Nanobody substitutions against an Mrr domain protein

The starting design was a nanobody modelled against a type IV restriction endonuclease Mrr domain-containing protein, lying across helices and loops from both ends of the target chain. All structures and binding outcomes here were computed, not measured.

Target: MSKEMRKGTDFEQDTADFFAAVLGDDRIERRVKHGHNDRGDIAGLYVRGKRTVVECKNCNEMRLSDWVNQAEEERLNDDAEFGVVVHKRRGCGQKKFGQNYCTMTLETFAAIIAGAHELLEECNAD

Starting nanobody: QVQLAETGGGLVQPGGARTLSCAASESVIHMKNLGWYRQAPGKPRELVAEISVKGKTNYGDSLKGRFTISRDNAANTVNLQMNNLAPEDTALYYCNAEQYVGGYLRDYWGQGTQVTVSS

Numbering is sequential along each chain, not an antibody scheme. CDR1 and CDR2 met the target between Asp17 and Glu29, while CDR3 reached target Phe18, Val22 and the stretch beginning at Gln94. Framework residues and acidic side chains faced the target's N-terminus. Each substitution was made in the binder, on the best design so far, called the incumbent.

Design 1. Lys32→Tyr replaced a CDR1 lysine that sat near the like charge of target Arg6. The variant was predicted to be a far weaker binder than the incumbent, which remained the starting design. It had no reliable pose. Tyrosine removed the like charge, but its rigid ring may have been too bulky for the space.

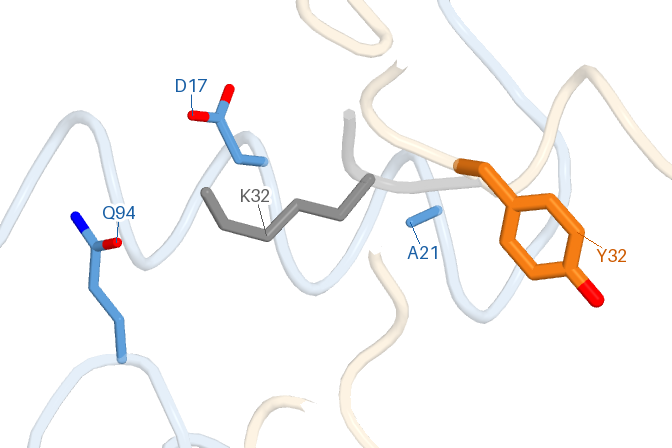
Lys32→Tyr overlaid on the earlier pose near target Asp17, Ala21 and Gln94, with the old side chain gray, the new one orange and target residues blue. The close-ups each come from a single predicted structure, whose polar contacts are dashed; the description keeps to bonds found in a majority of the models.

Design 2. Gly102→Ser added a side chain where CDR3 only grazed target Gln99. The change was modelled as roughly affinity-neutral and was not kept. Serine grazed Gln99 too, apparently finding no useful partner.

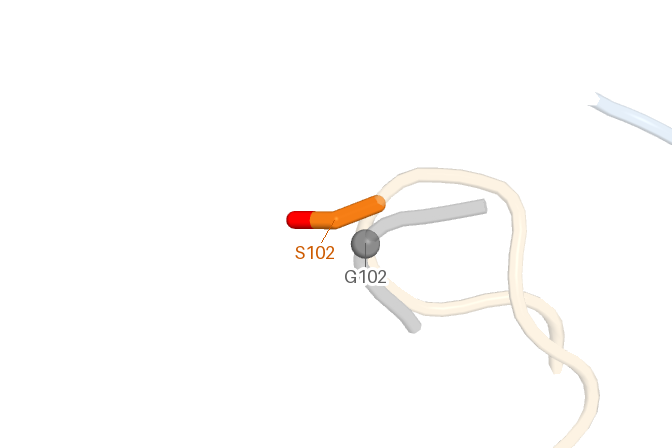
Gly102→Ser, with no target residue close enough to be drawn.

Design 3. Gly103→Ser altered the next residue, which skimmed target Lys95 through Gln99. Modelling suggested that the binder gained affinity, and this became the incumbent. Ser103 made backbone-to-backbone hydrogen bonds with target Phe97 and Gly98, nestled against Gly98 and Gln99, and hydrogen-bonded to Gln99. Binder Lys32 also gained a hydrogen bond to target Gln94. Serine, less flexible than glycine and carrying a hydroxyl, probably settled the loop against this polar edge.

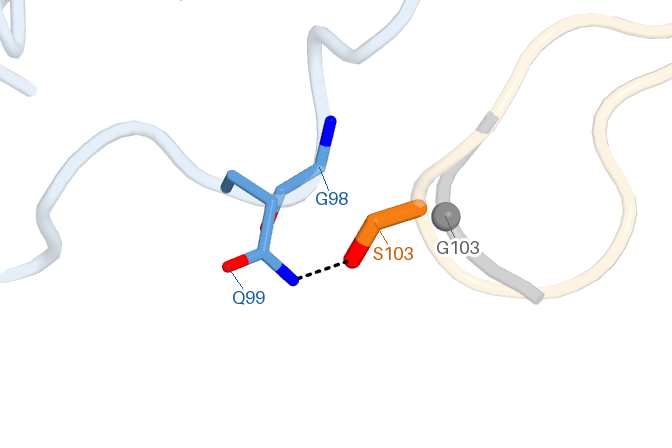
Gly103→Ser beside target Gly98 and Gln99.

Design 4. Asn33→Asp and Leu105→Met were made together. Asn33 had brushed target Arg6, while Leu105 lay against target Lys95 and bonded to its backbone. The predicted grip was looser than before, and the incumbent stayed. Asp33 formed a salt bridge with Arg6, and Met105 kept the backbone bond while touching target Gln94. However, binder Lys32 lost its bond to Gln94, and binder Val53 and Arg45 lost contact with target Asp17 and Met1, respectively. These losses may have outweighed the salt bridge.

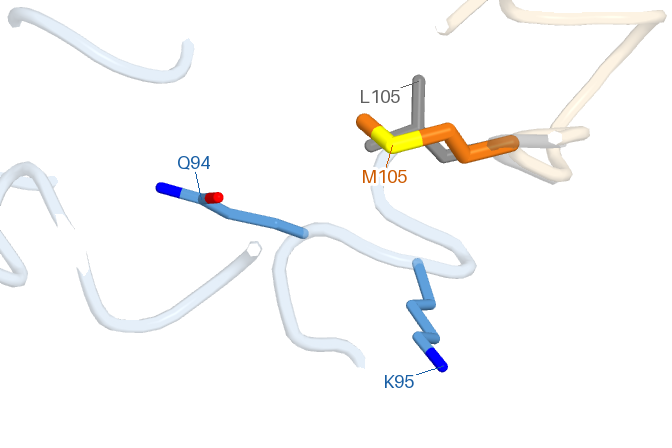
Leu105→Met beside target Gln94 and Lys95.

Design 5. Lys32→Tyr was tried with Ser103 in place. The lysine, still near target Arg6, now touched target Asp17 and hydrogen-bonded to Gln94. Set against the incumbent, the variant was expected to bind far more weakly and was dropped. Again no dependable pose emerged, consistent with a poor fit for the ring.

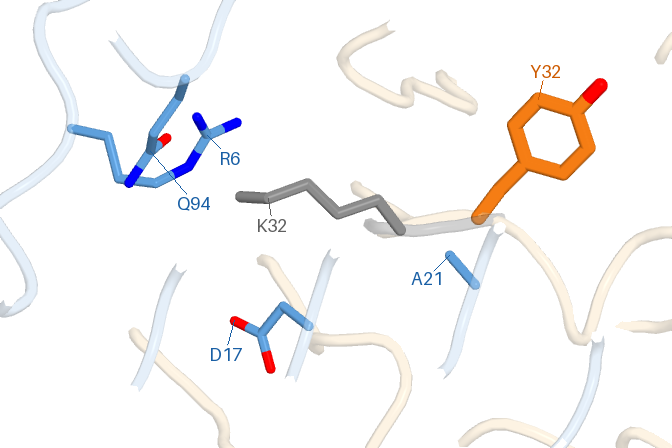
Lys32→Tyr overlaid on the earlier pose near target Arg6, Asp17, Ala21 and Gln94.

Design 6. Glu98→Ile replaced the CDR3 acid that formed salt bridges with target Lys3 and Arg6. The computed verdict was severe impairment, so Glu98 stayed. The variant could not be placed with confidence. Isoleucine cannot pair with either positive charge, which suggested that these bridges anchored the complex.

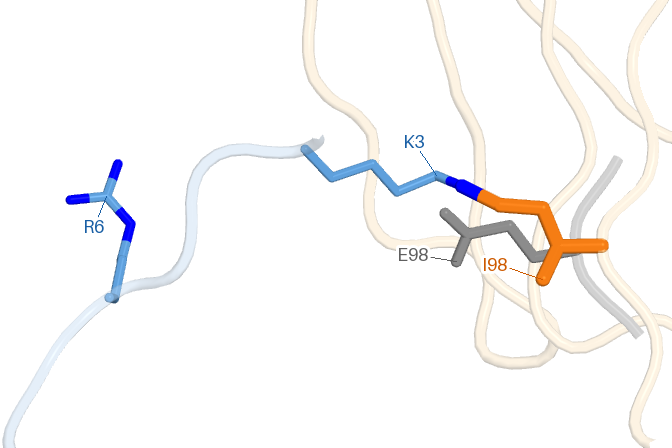
Glu98→Ile beside target Lys3 and Arg6.

Design 7. Lys32→Asn and Ser103→Gly changed the lysine contacting target Asp17 and Gln94 and the serine bonded along target Phe97 to Gln99. The variant was a weaker predicted binder and was set aside. Asn32 only brushed target Asp17 and Ala21, and Gly103 kept just a backbone bond to Gly98. Binder Gly102 gained a bond to Gln99 and binder Val53 reached Ala21, apparently without compensating. The result agreed with the earlier benefit of Ser103, though Asn32 may have contributed.

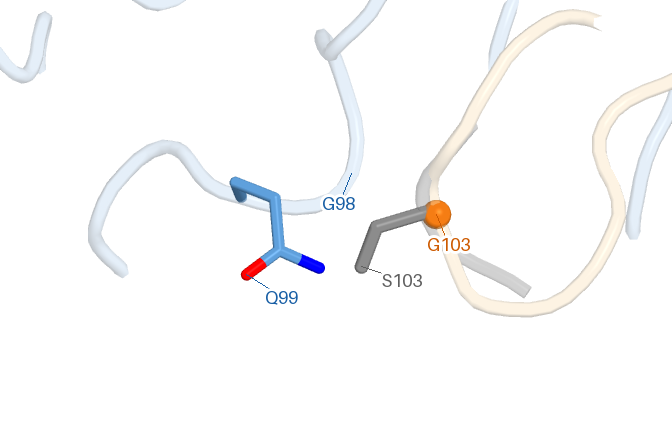
Ser103→Gly beside target Gly98 and Gln99.

Design 8. Ile29→Arg and His30→Phe changed neighbours in CDR1. Both had rested on target Gly24, with Ile29 also touching target Asp26 and His30 bonding to the backbone of target Ala21. The pair was modelled as affinity-enhancing and was carried forward. Arg29 stayed on Gly24 without forming a salt bridge, Phe30 covered target Leu23 and Gly24, and binder Lys32 gained contact with Ala21. A flat ring may suit the backbone exposed at a glycine, but neither substitution was tested alone.

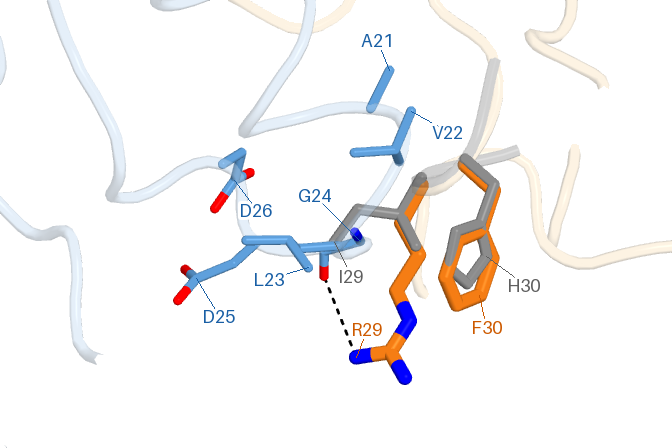
Ile29→Arg and His30→Phe beside target Ala21 through Asp26.

Design 9. Phe30→Leu and Asp107→Gln replaced the ring over target Leu23 and Gly24 and an acid paired with target Lys3. Modelling suggested a large loss of affinity, and the incumbent stood. Leu30 made only glancing contact, and Gln107 made none that lasted. Binder Tyr37 and Arg45 also came away from the target's N-terminus. Weakening separate parts of the interface at once probably explained the size of the loss.

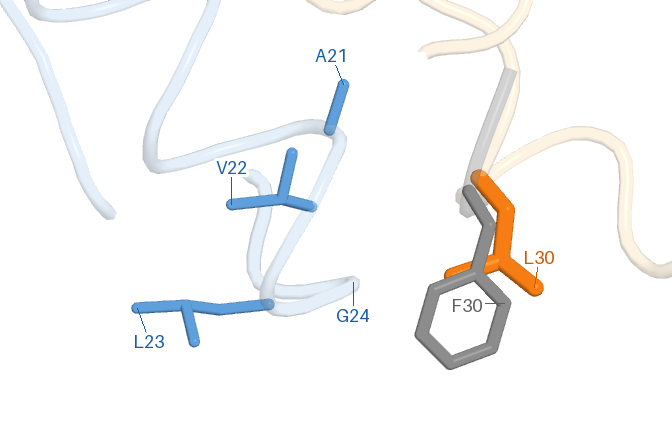
Phe30→Leu beside target Ala21, Val22, Leu23 and Gly24.

Design 10. Lys32→Leu came with Gly55→Arg. Lys32 had touched target Ala21 and bonded to Gln94 while close to Arg6, and Gly55 in CDR2 had no lasting contact. The modelled grip was tighter, and both substitutions entered the incumbent. Leu32 fitted against target Asp17, Ala21 and Gln94, whereas Arg55 merely grazed target Asp26. Leucine plausibly filled the space without lysine's charge or tyrosine's bulk, although Arg55's share was not isolated.

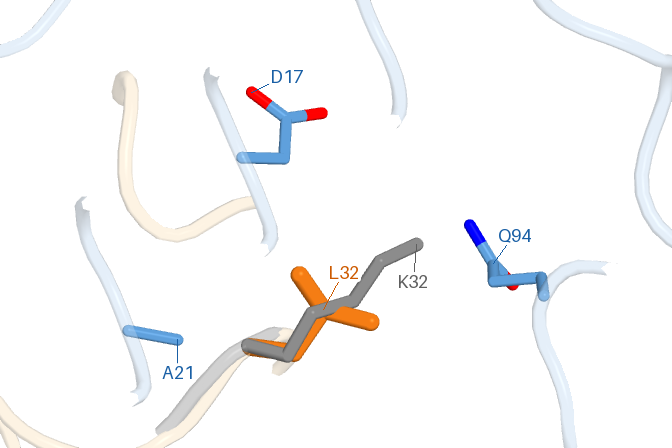
Lys32→Leu among target Asp17, Ala21 and Gln94.

Design 11. Leu32→Ala and Gly102→Asp changed the leucine seated among target Asp17, Ala21 and Gln94 and a glycine now brushing target Phe18. Compared with the incumbent, the variant was predicted to bind far more weakly and was discarded. Its pose was uncertain. Alanine may have left a cavity, or aspartate may have brought a charge too near a hydrophobic surface.

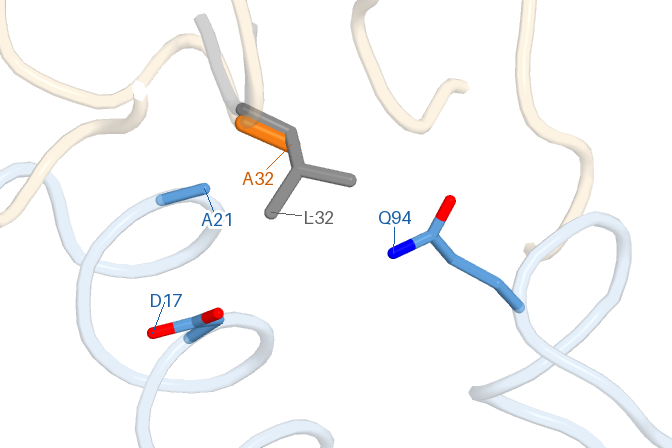
Leu32→Ala overlaid on the earlier pose near target Asp17, Ala21 and Gln94.

Design 12. Tyr100→Ser and Ser103→Arg both fell in CDR3. Tyr100 had lain against target Phe18, Val22 and Phe97 and bonded to the backbone of Gln94, while Ser103 held target Phe97 to Gln99. The computed verdict was strong impairment, and neither was kept. No trustworthy pose was found. Serine could hardly cover the hydrophobic patch, and arginine may have crowded the close backbone pairing.

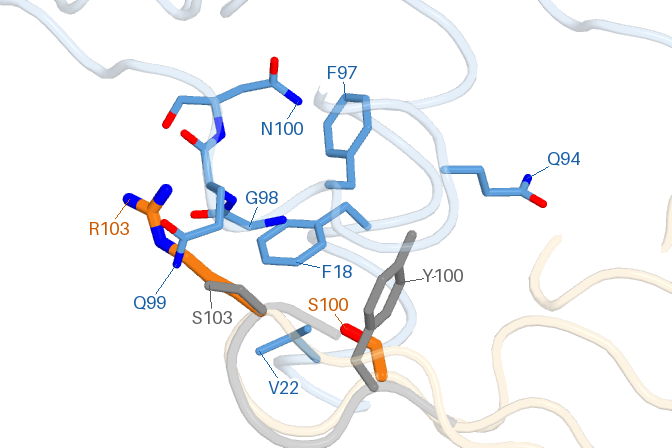
Tyr100→Ser and Ser103→Arg overlaid on the earlier pose near target Phe18, Val22, Gln94 and Phe97 through Asn100.

Design 13. Asn96→Ala and Tyr100→Leu replaced a hydrogen-bond partner of target Lys3 and the ring against target Phe18, Val22 and Phe97. The variant was a much weaker binder in the prediction, leaving the incumbent unchanged. It had no reliable pose. Leucine lacks tyrosine's reach and hydroxyl, so hydrophobicity alone may have been insufficient, though losing Asn96 could also have mattered.

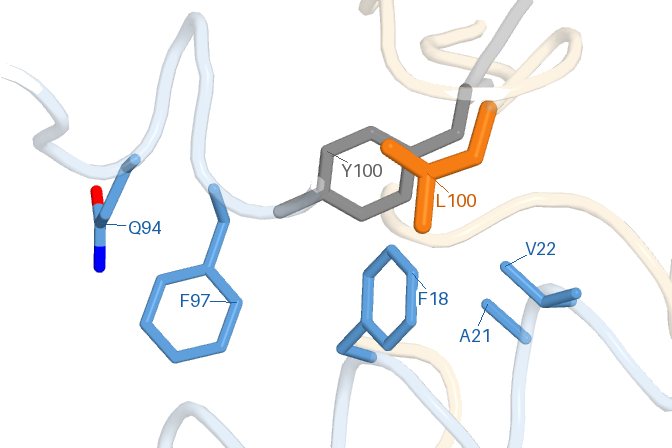
Tyr100→Leu near target Phe18, Ala21, Val22, Gln94 and Phe97.

Design 14. Arg29→Leu and Leu105→Asp altered the contact with target Gly24 and the leucine lying along target Gln94 and Lys95. The pair was modelled as sharply affinity-reducing and was dropped. The binder could not be placed reliably. Position 29 had earlier accommodated isoleucine, so Asp105 seemed the likelier cause, perhaps because a short acid cannot replace nonpolar packing, even beside a lysine.

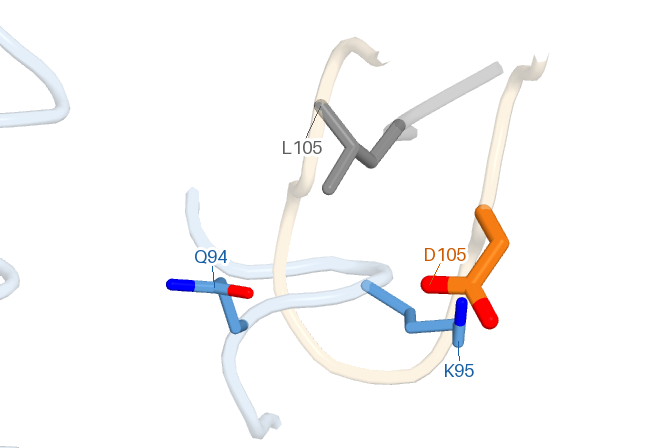
Leu105→Asp overlaid on the earlier pose near target Gln94 and Lys95.

Design 15. Glu50→Trp and Tyr100→Gln replaced a CDR2 acid paired with target Arg6 and the tyrosine on the target's hydrophobic patch. Modelling suggested that the binder lost much of its affinity, and the incumbent stayed. The pose shifted. Trp50 touched target Gln94, and Gln100 kept Phe18 and Val22 but lost Phe97 and the bond to Gln94. Binder Arg29 and Phe30 moved toward target Asp26, where Arg29 formed a salt bridge. This new pairing apparently could not replace the original anchors.

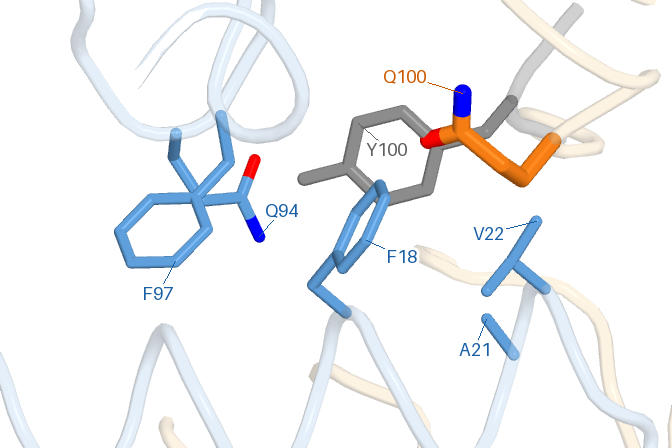
Tyr100→Gln near target Phe18, Ala21, Val22, Gln94 and Phe97.

Design 16. Arg55→Asp and Asn96→Gln changed residues that grazed target Asp26 and hydrogen-bonded to target Lys3, respectively. The predicted grip was looser, and neither was adopted. Asp55 had no lasting contact and Gln96 only brushed Lys3. Binder Asp107 lost its salt bridge to Lys3, and binder Arg29 left target Gly24. The longer amide may have disturbed the arrangement around Lys3, and Asp55 may have been repelled by Asp26.

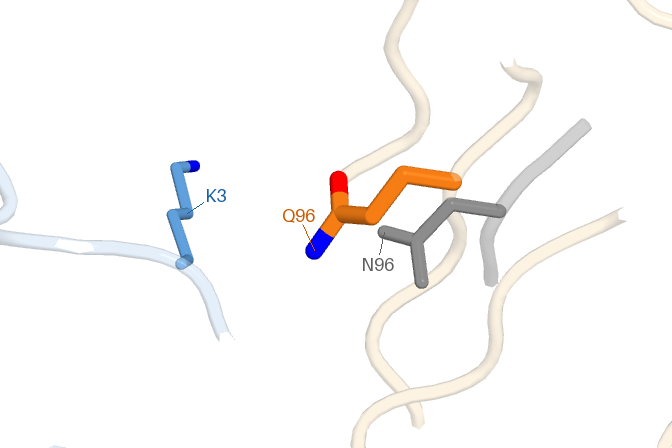
Asn96→Gln beside target Lys3.

Design 10 was the overall best, carrying Ile29→Arg, His30→Phe, Lys32→Leu, Gly55→Arg and Gly103→Ser. It was predicted to bind far better than the starting design, with a confidently modelled interface.

Final nanobody: QVQLAETGGGLVQPGGARTLSCAASESVRFMLNLGWYRQAPGKPRELVAEISVKRKTNYGDSLKGRFTISRDNAANTVNLQMNNLAPEDTALYYCNAEQYVGSYLRDYWGQGTQVTVSS

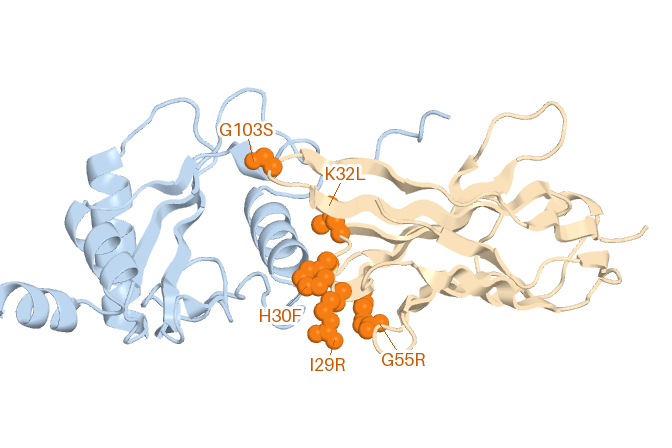
The final complex, with the target pale blue, the binder pale orange and side chains that differ from the start as orange spheres.

The predictions favored meeting target Lys3 and Arg6 with acids at binder positions 50, 98 and 107, supported by Asn96. They favored Tyr100 against target Phe18, Val22 and Phe97, a small Ser103 along the target backbone at Phe97 and Gly98, and Leu105 against target Gln94 and Lys95. In CDR1, they favored an aromatic ring at 30 over target Leu23 and Gly24, and a medium-sized nonpolar side chain at 32. Evidence from single substitutions supported Glu98 and Ser103 and argued against Tyr32, while the other preferences rested on paired changes and contacts. The changes to avoid were removing those acids, replacing Tyr100, crowding position 32 and trading established packing for a new salt bridge.